Scientist: The target is a peptidase C51 domain-containing protein from Bacteroidota, possibly just one domain of it.

Target sequence: MNPAVGMGERIVGIANGYVGSIDYNLLSKKGDFLPGNTKCNKFVYDVLLQAGASPGLPNQPGRWGMPGPKPPIAAQWANANYNISGWVVVSSPMPGDVASFSGHVGIVSGNGLTISATLHNGVVRNDWGFRTGRTPVFRRFVGYSQYY

Starting minibinder: QEFNPAGSSDEEIINYAVPRMVEIVRANPGASRAELLRLMRDDVRLFDKAVRNTGERLTREELLDIIQELARQ

Modelled complex:
């Protein structure tokens, strides 16, 4: 493992690899996320899991009889009073942070851009999280990486 | 049982409205696209309101294309 690579840079690198994928749009199935379900939060969760920055979710309801956590929904990421283990609310975004409004969540990629899974066109890099007139809730990883 | 959009997140609203639109398509196999949009008008209104915060823009034709494809599944 390259010790010079920070978690934020790792998260952005993984998210960039998904740009163009339609595996998270409204028509696709992704694990337990069925066609007709929004999947922006599943995209973020899968990126964070792959990076070793998985959000701990002991307070998110699991499936009956199944111990695994569910990906936080965009509204949970965007609720500053909702605890997401390993992730803290920050006022100034940096690459690798999670940006969220109640209806959509994505990854800050830098240079005023975000990467997120859209309902039709799939995973895109655009200015969604930095448009004027509104500010998302930003969160940063401060937990313990499972890859170190 | 009773859905309350005022107390729901945008994700919950989308996940409520999309299956309802799919069922309208499935229940009306001979209907024109204009008639389908009329029948699902309230659900389209909920969907459009919830999607507004994402910065995504789907035309009504794009939405109907997606809903019709879902209904075929």
């Amino acid at each position: 493992m390259n010790p010079a690579v920070g978690m934020g840079e790792r998260i952005v690198g993984i998210a960039n690899g998904y740009v163009g994928s339609i595996d998270y749009n409204l028509l696709s199935k992704k694990g337990d996320f069925l066609p007709g379900n929004t999947k922006c939060n599943k995209f973020v969760y899968d990126v964070l899991l792959q990076a070793g920055a998985s959000p701990g979710l002991p307070n998110q309801p699991g499936r009956w009889g199944m111990p695994g956590p569910k990906p936080p929904i965009a509204a949970q990421w965007a609720n500053a009073n909702y605890n997401i283990s390993g992730w803290v609310v920050v006022s100034s975004p940096m690459p690798g942070d999670v940006a969220s409004f109640s209806g959509h969540v994505g990854i800050v990629s830098g240079n005023g851009l975000t990467i997120s899974a859209t309902l039709h066109n799939g995973v895109v890099r655009n200015d969604w999280g930095f448009r004027t007139g509104r500010t998302p809730v930003f969160r940063r990883f401060v937990g313990y990486s499972q890859y170190y | 049982q009773e859905f309350n959009p005022a107390g729901s997140s945008d994700e919950e609203i989308i996940n409520y409205a999309v299956p309802r639109m799919v069922e309208i398509v499935r229940a009306n196999p001979g209907a024109s696209r204009a008639e389908l949009l009329r029948l699902m008008r309230d659900d389209v209104r909920l969907f459009d309101k919830a999607v507004r915060n994402t910065g995504e823009r789907l035309t009504r034709e794009e939405l109907l294309d997606i809903i019709q494809e879902l209904a075929r599944q």

Where is the site?

Colleague: Mostly on the target's loops. The binder's first helix lies against target residues G36, T38, I73, A74 and G103. Its second helix and the following loop meet H104, T118, L119, W128 and R134, while its third covers L26, L27, P35 and H120. All the structures and outcomes here come from computation, with no affinity measured. Each mutant is compared with the baseline, the best design so far.

Scientist: Take E56D. The binder's loop residue E56 rests against target T118 and L119 and hydrogen-bonds to the L119 backbone. What does shortening it do?

Colleague: The modelled interaction gets weaker. Aspartate keeps those contacts and also bonds to the target's H120 backbone, although binder E11 loses touch with target A74. Reaching the loop with a shorter side chain may shift the binder unfavorably.

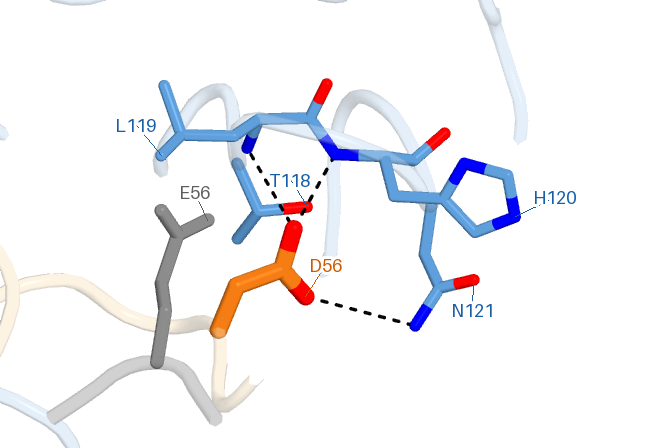
E56D beside target T118, L119 and H120, with the old side chain gray, the new one orange and target residues blue. Dashes in these pictures mark polar contacts in a single prediction; the text counts only contacts that most of the models share.

Scientist: And E56F, putting an aromatic ring where that glutamate meets the target loop?

Colleague: This also weakens the modelled interaction. Phenylalanine touches target H104, T118 and L119, but the backbone hydrogen bond is gone. Together, these mutants suggest that the position needs both glutamate's reach and its polar tip.

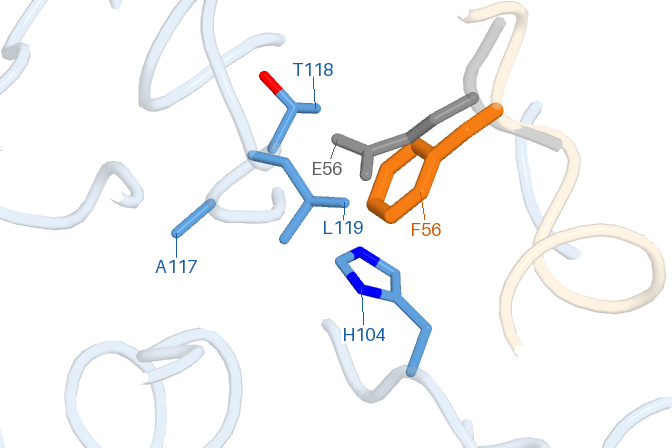
E56F with target H104, T118 and L119.

Scientist: In the binder's first helix, E11 contacts target I73 and A74 and bonds to the A74 backbone. How does E11Q fare?

Colleague: The modelled interaction gets stronger, so E11Q enters the baseline. Glutamine keeps the A74 backbone bond and adds hydrogen bonds to target T38 and N41. An amide can donate as well as accept hydrogen bonds, which probably suits these neutral partners better than a carboxylate does. Binder Q73 also gains a bond to the target's L27 backbone.

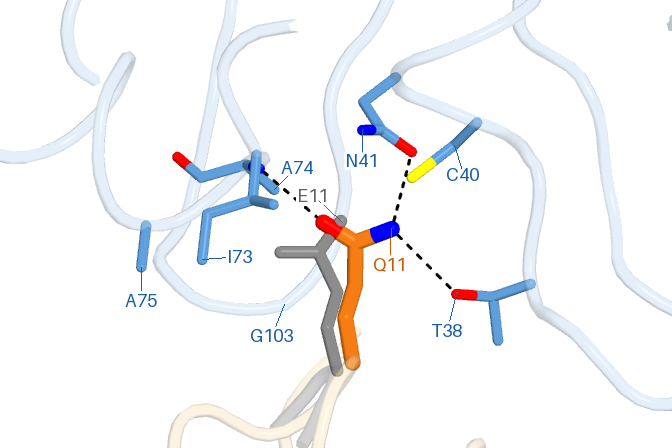
E11Q among target T38, N41, I73 and A74.

Scientist: What about L70Y? That leucine, in the binder's third helix, sits against target L27, P35 and G36.

Colleague: Here the modelled interaction becomes much weaker. Tyrosine keeps those neighbors and even bonds to the P35 backbone, but binder I66 loses target L26 and binder Q73 loses its bond to L27. The larger ring may pry the helix away from the surface.

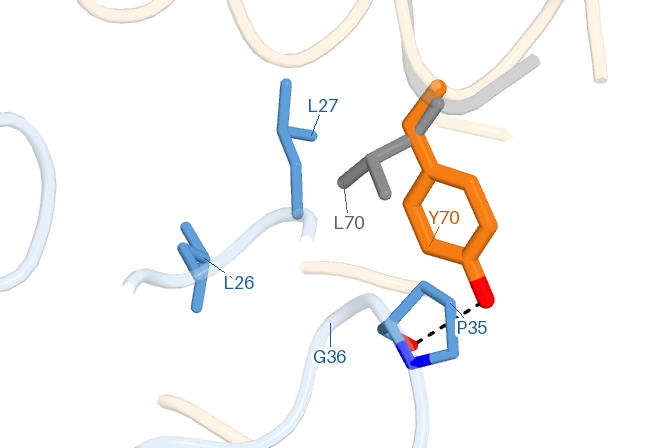
L70Y against target L27, P35 and G36.

Scientist: A turn earlier, binder I66 touches target L26, L27 and H120. Does I66M change anything?

Colleague: The modelled interaction stays about the same, so isoleucine remains. Methionine reaches the same partners, while small contact gains elsewhere come with loss of the binder's Q73 bond. A flexible hydrophobic side chain seems an adequate replacement.

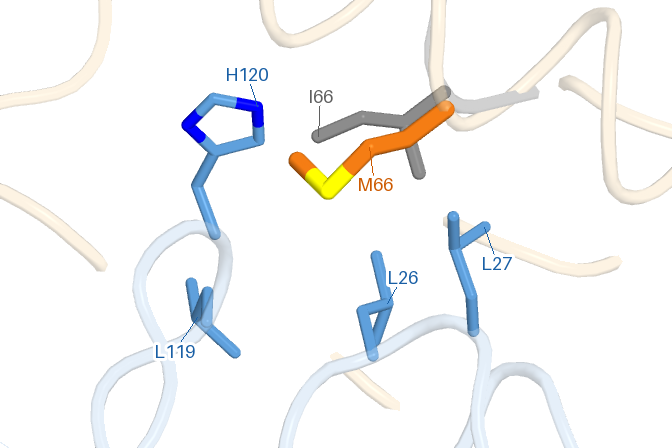
I66M with target L26, L27 and H120.

Scientist: Near the binder's N terminus, F3 leans on target W64. What happens with F3I?

Colleague: There is no appreciable change in the modelled interaction. Isoleucine makes no lasting contact with the target, which suggests that the aromatic pairing contributes little.

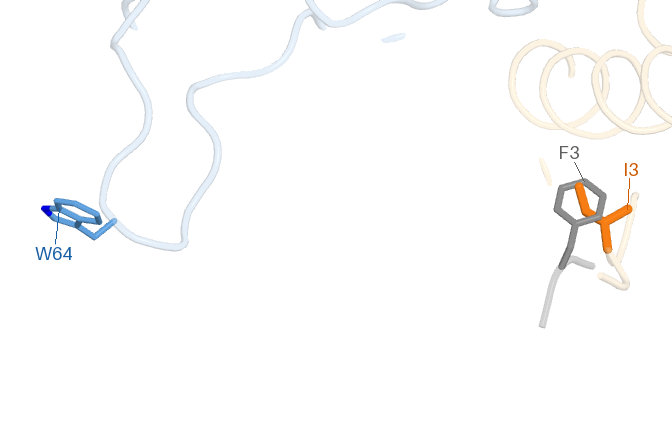
F3I near target W64.

Scientist: Binder V18, in the first helix, lies over target G36. How about V18F?

Colleague: The modelled interaction holds roughly steady. The ring extends to target L26 while keeping G36, but binder L70 loses G36 and the Q73 bond disappears. The gains and losses may cancel.

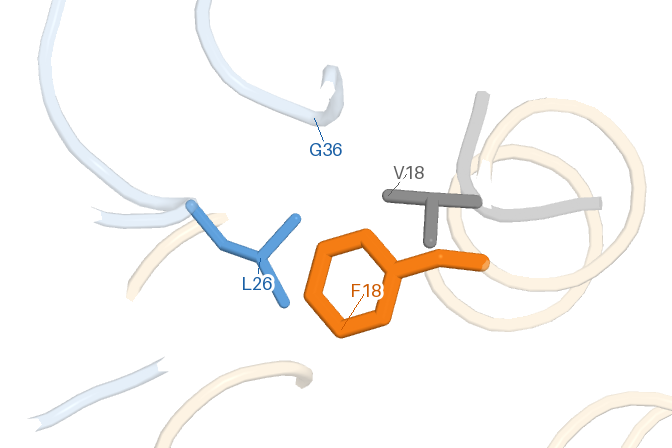
V18F beside target L26 and G36.

Scientist: And Y16W? The tyrosine is on the same binder helix but has no consistent target contact.

Colleague: It leaves the modelled interaction essentially unchanged. Tryptophan finds no steady partner either, so its extra surface probably goes unused.

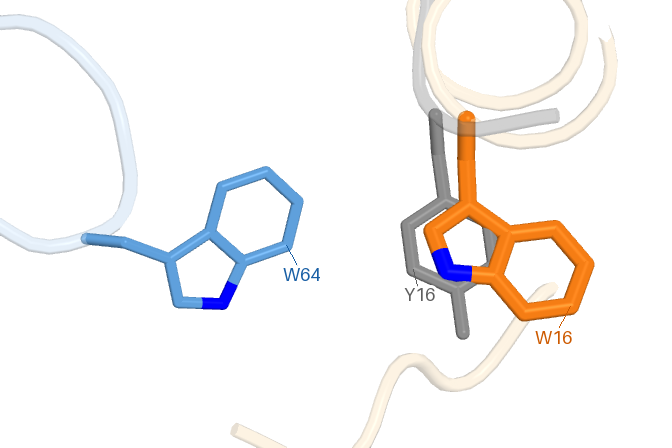
Y16W shown with target W64.

Scientist: In the binder's second helix, N53 only grazes target R134 in this baseline. What does N53S do?

Colleague: The modelled interaction is about as strong as before. Residue 53 now hydrogen-bonds to R134 through backbone, and that kind of bond apparently adds little by itself.

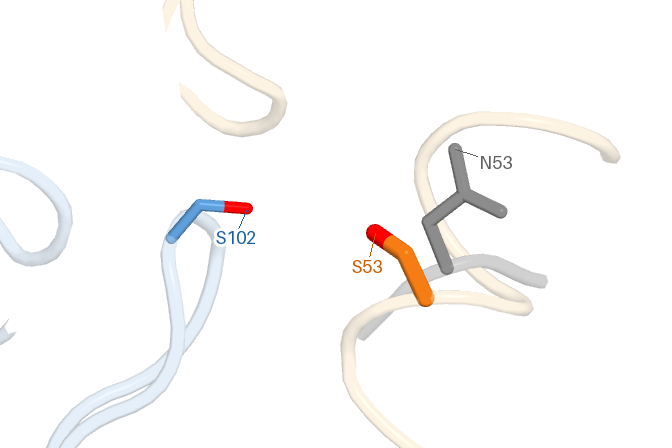
N53S near target S102.

Scientist: Binder I14 rests on target T38. Does its isomer behave differently in I14L?

Colleague: Hardly at all in the modelled interaction. Leucine still covers T38, although binder D10 and N15 lose contact with target G103 and N37, respectively. Either aliphatic shape seems acceptable.

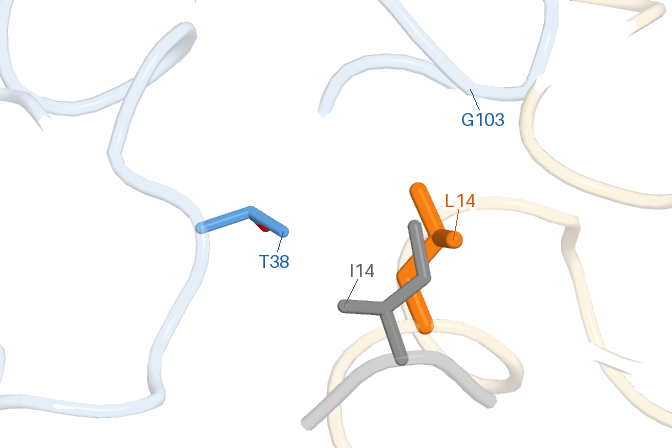
I14L with target T38 and G103.

Scientist: What about F47W, where the binder's second helix just brushes target L119?

Colleague: The modelled interaction neither strengthens nor weakens noticeably. Tryptophan settles against both target L26 and L119, so the contacts alone don't explain the lack of gain.

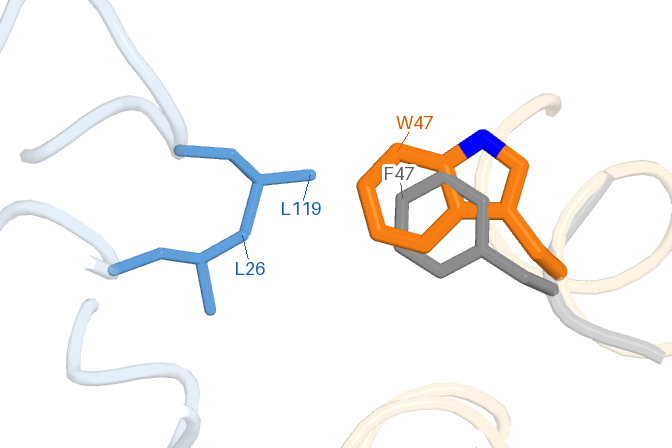
F47W with target L26 and L119.

Scientist: Binder E12 forms a salt bridge with target R63. What follows from reversing its charge with E12R?

Colleague: The modelled interaction remains much the same. The bridge is lost and arginine only skims target I73, while binder Q11 picks up contacts with target A74 and G103. The bridge may be too exposed to water to matter much.

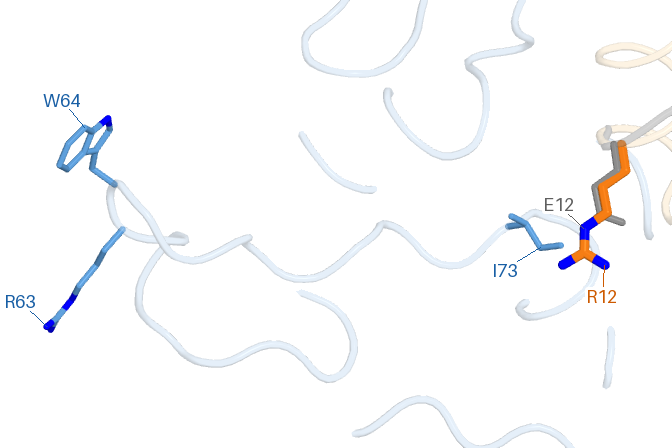
E12R near target R63, W64 and I73.

Scientist: Back at binder N53, with its faint contact to target R134, how does N53D do?

Colleague: It makes the modelled interaction stronger and joins E11Q in the baseline. Aspartate forms a salt bridge with R134 and hydrogen-bonds to target S102 and to the backbone of S102 and G103. It also nestles against target F101 and G103, and takes over a backbone bond to target W128 from binder T54. Since neither asparagine nor serine makes this network, the negative charge is probably what draws the residue in among the arginine and the loop's donors.

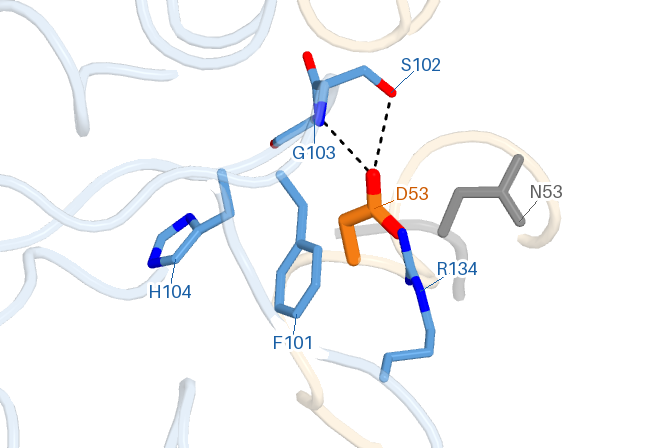
N53D with target F101, S102, G103 and R134, the old binder overlaid on the new pose.

Scientist: Suppose the binder's I14, lying on target T38, turns polar with I14N?

Colleague: The result is a weaker modelled interaction. Asparagine makes only glancing contact with target G36, N37 and T38. Binder Q11 and N15 also lose their bonds to the target backbone at A74 and T38. Given that leucine is tolerated, a hydrophobic side chain here likely seats the helix so that its neighbors can bond.

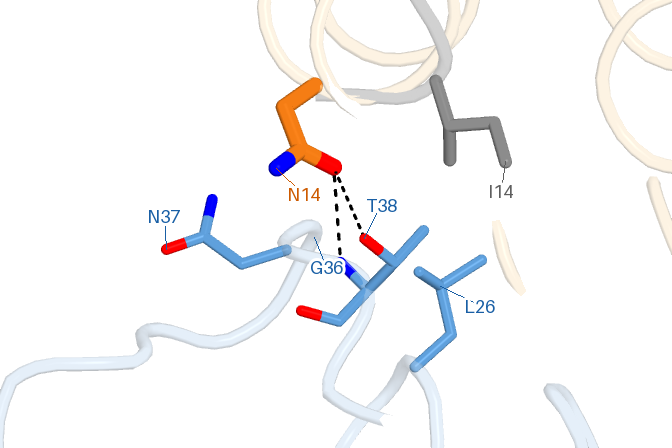
I14N beside target G36, N37 and T38.

Scientist: In the current baseline, binder I66 contacts target L26 and H120. What about I66Y?

Colleague: The modelled interaction weakens. Tyrosine touches target L26, L27 and H120 and bonds to the backbone of L26 and L119, so the contacts offer no obvious reason. Perhaps a rigid ring with a polar tip fits less comfortably than isoleucine or methionine.

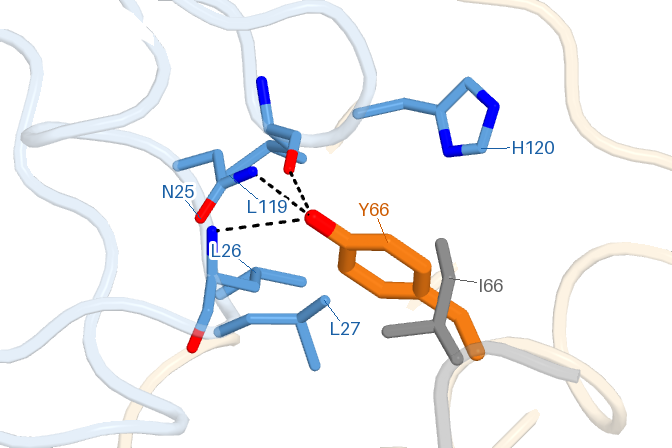
I66Y among target L26, L27, L119 and H120.

Scientist: Binder N15 touches target N37 and hydrogen-bonds to the T38 backbone. What does N15D bring?

Colleague: A weaker modelled interaction. Aspartate hovers by target G36, N37 and T38 without making that bond, and binder Q73 loses its bond to L27. The amide may be serving as a donor to the backbone, a role that a carboxylate cannot fill.

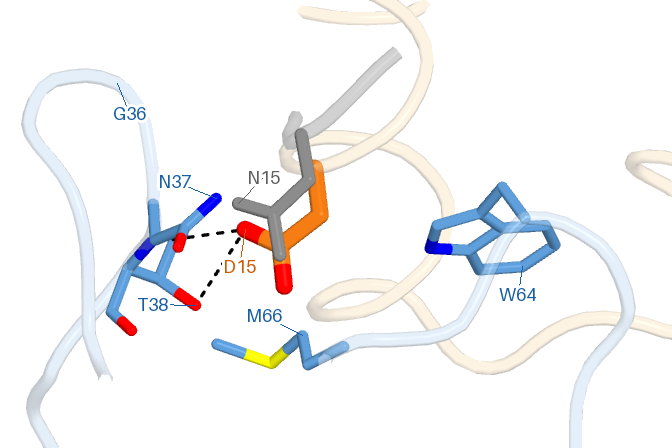
N15D near target G36, N37 and T38.

Scientist: Which design comes out best overall?

Colleague: The E11Q/N53D mutant. Its modelled interaction is much stronger than the starting design's, and its interface is predicted with confidence.

Final sequence: QEFNPAGSSDQEIINYAVPRMVEIVRANPGASRAELLRLMRDDVRLFDKAVRDTGERLTREELLDIIQELARQ

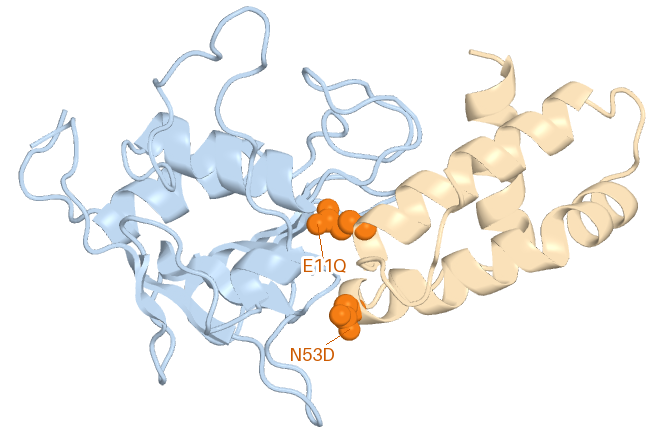
The final complex, with the target pale blue, the binder pale orange and the side chains changed from the start as orange spheres.

Scientist: So what does this target want from a binder?

Colleague: The predictions favor polar groups matched to their local partners. On the binder, that means neutral amides at 11 and 15, facing target T38, N41 and A74, and an aspartate at 53, between target R134 and the S102 loop. Position 56 does best with a glutamate reaching the target's L119 backbone.

They also favor hydrophobic support of moderate size: isoleucine or leucine at binder position 14 over target T38, isoleucine or methionine at 66, and leucine at 70 against target L27, P35 and G36. Larger rings at 18 and 47 are tolerated without predicted benefit, and the substitutions at 3, 12 and 16 matter little.

The predictions argue against acids at 11 or 15, asparagine at 14, a shorter or aromatic residue at 56, and tyrosine at 66 or especially 70, even though it adds hydrogen bonds there.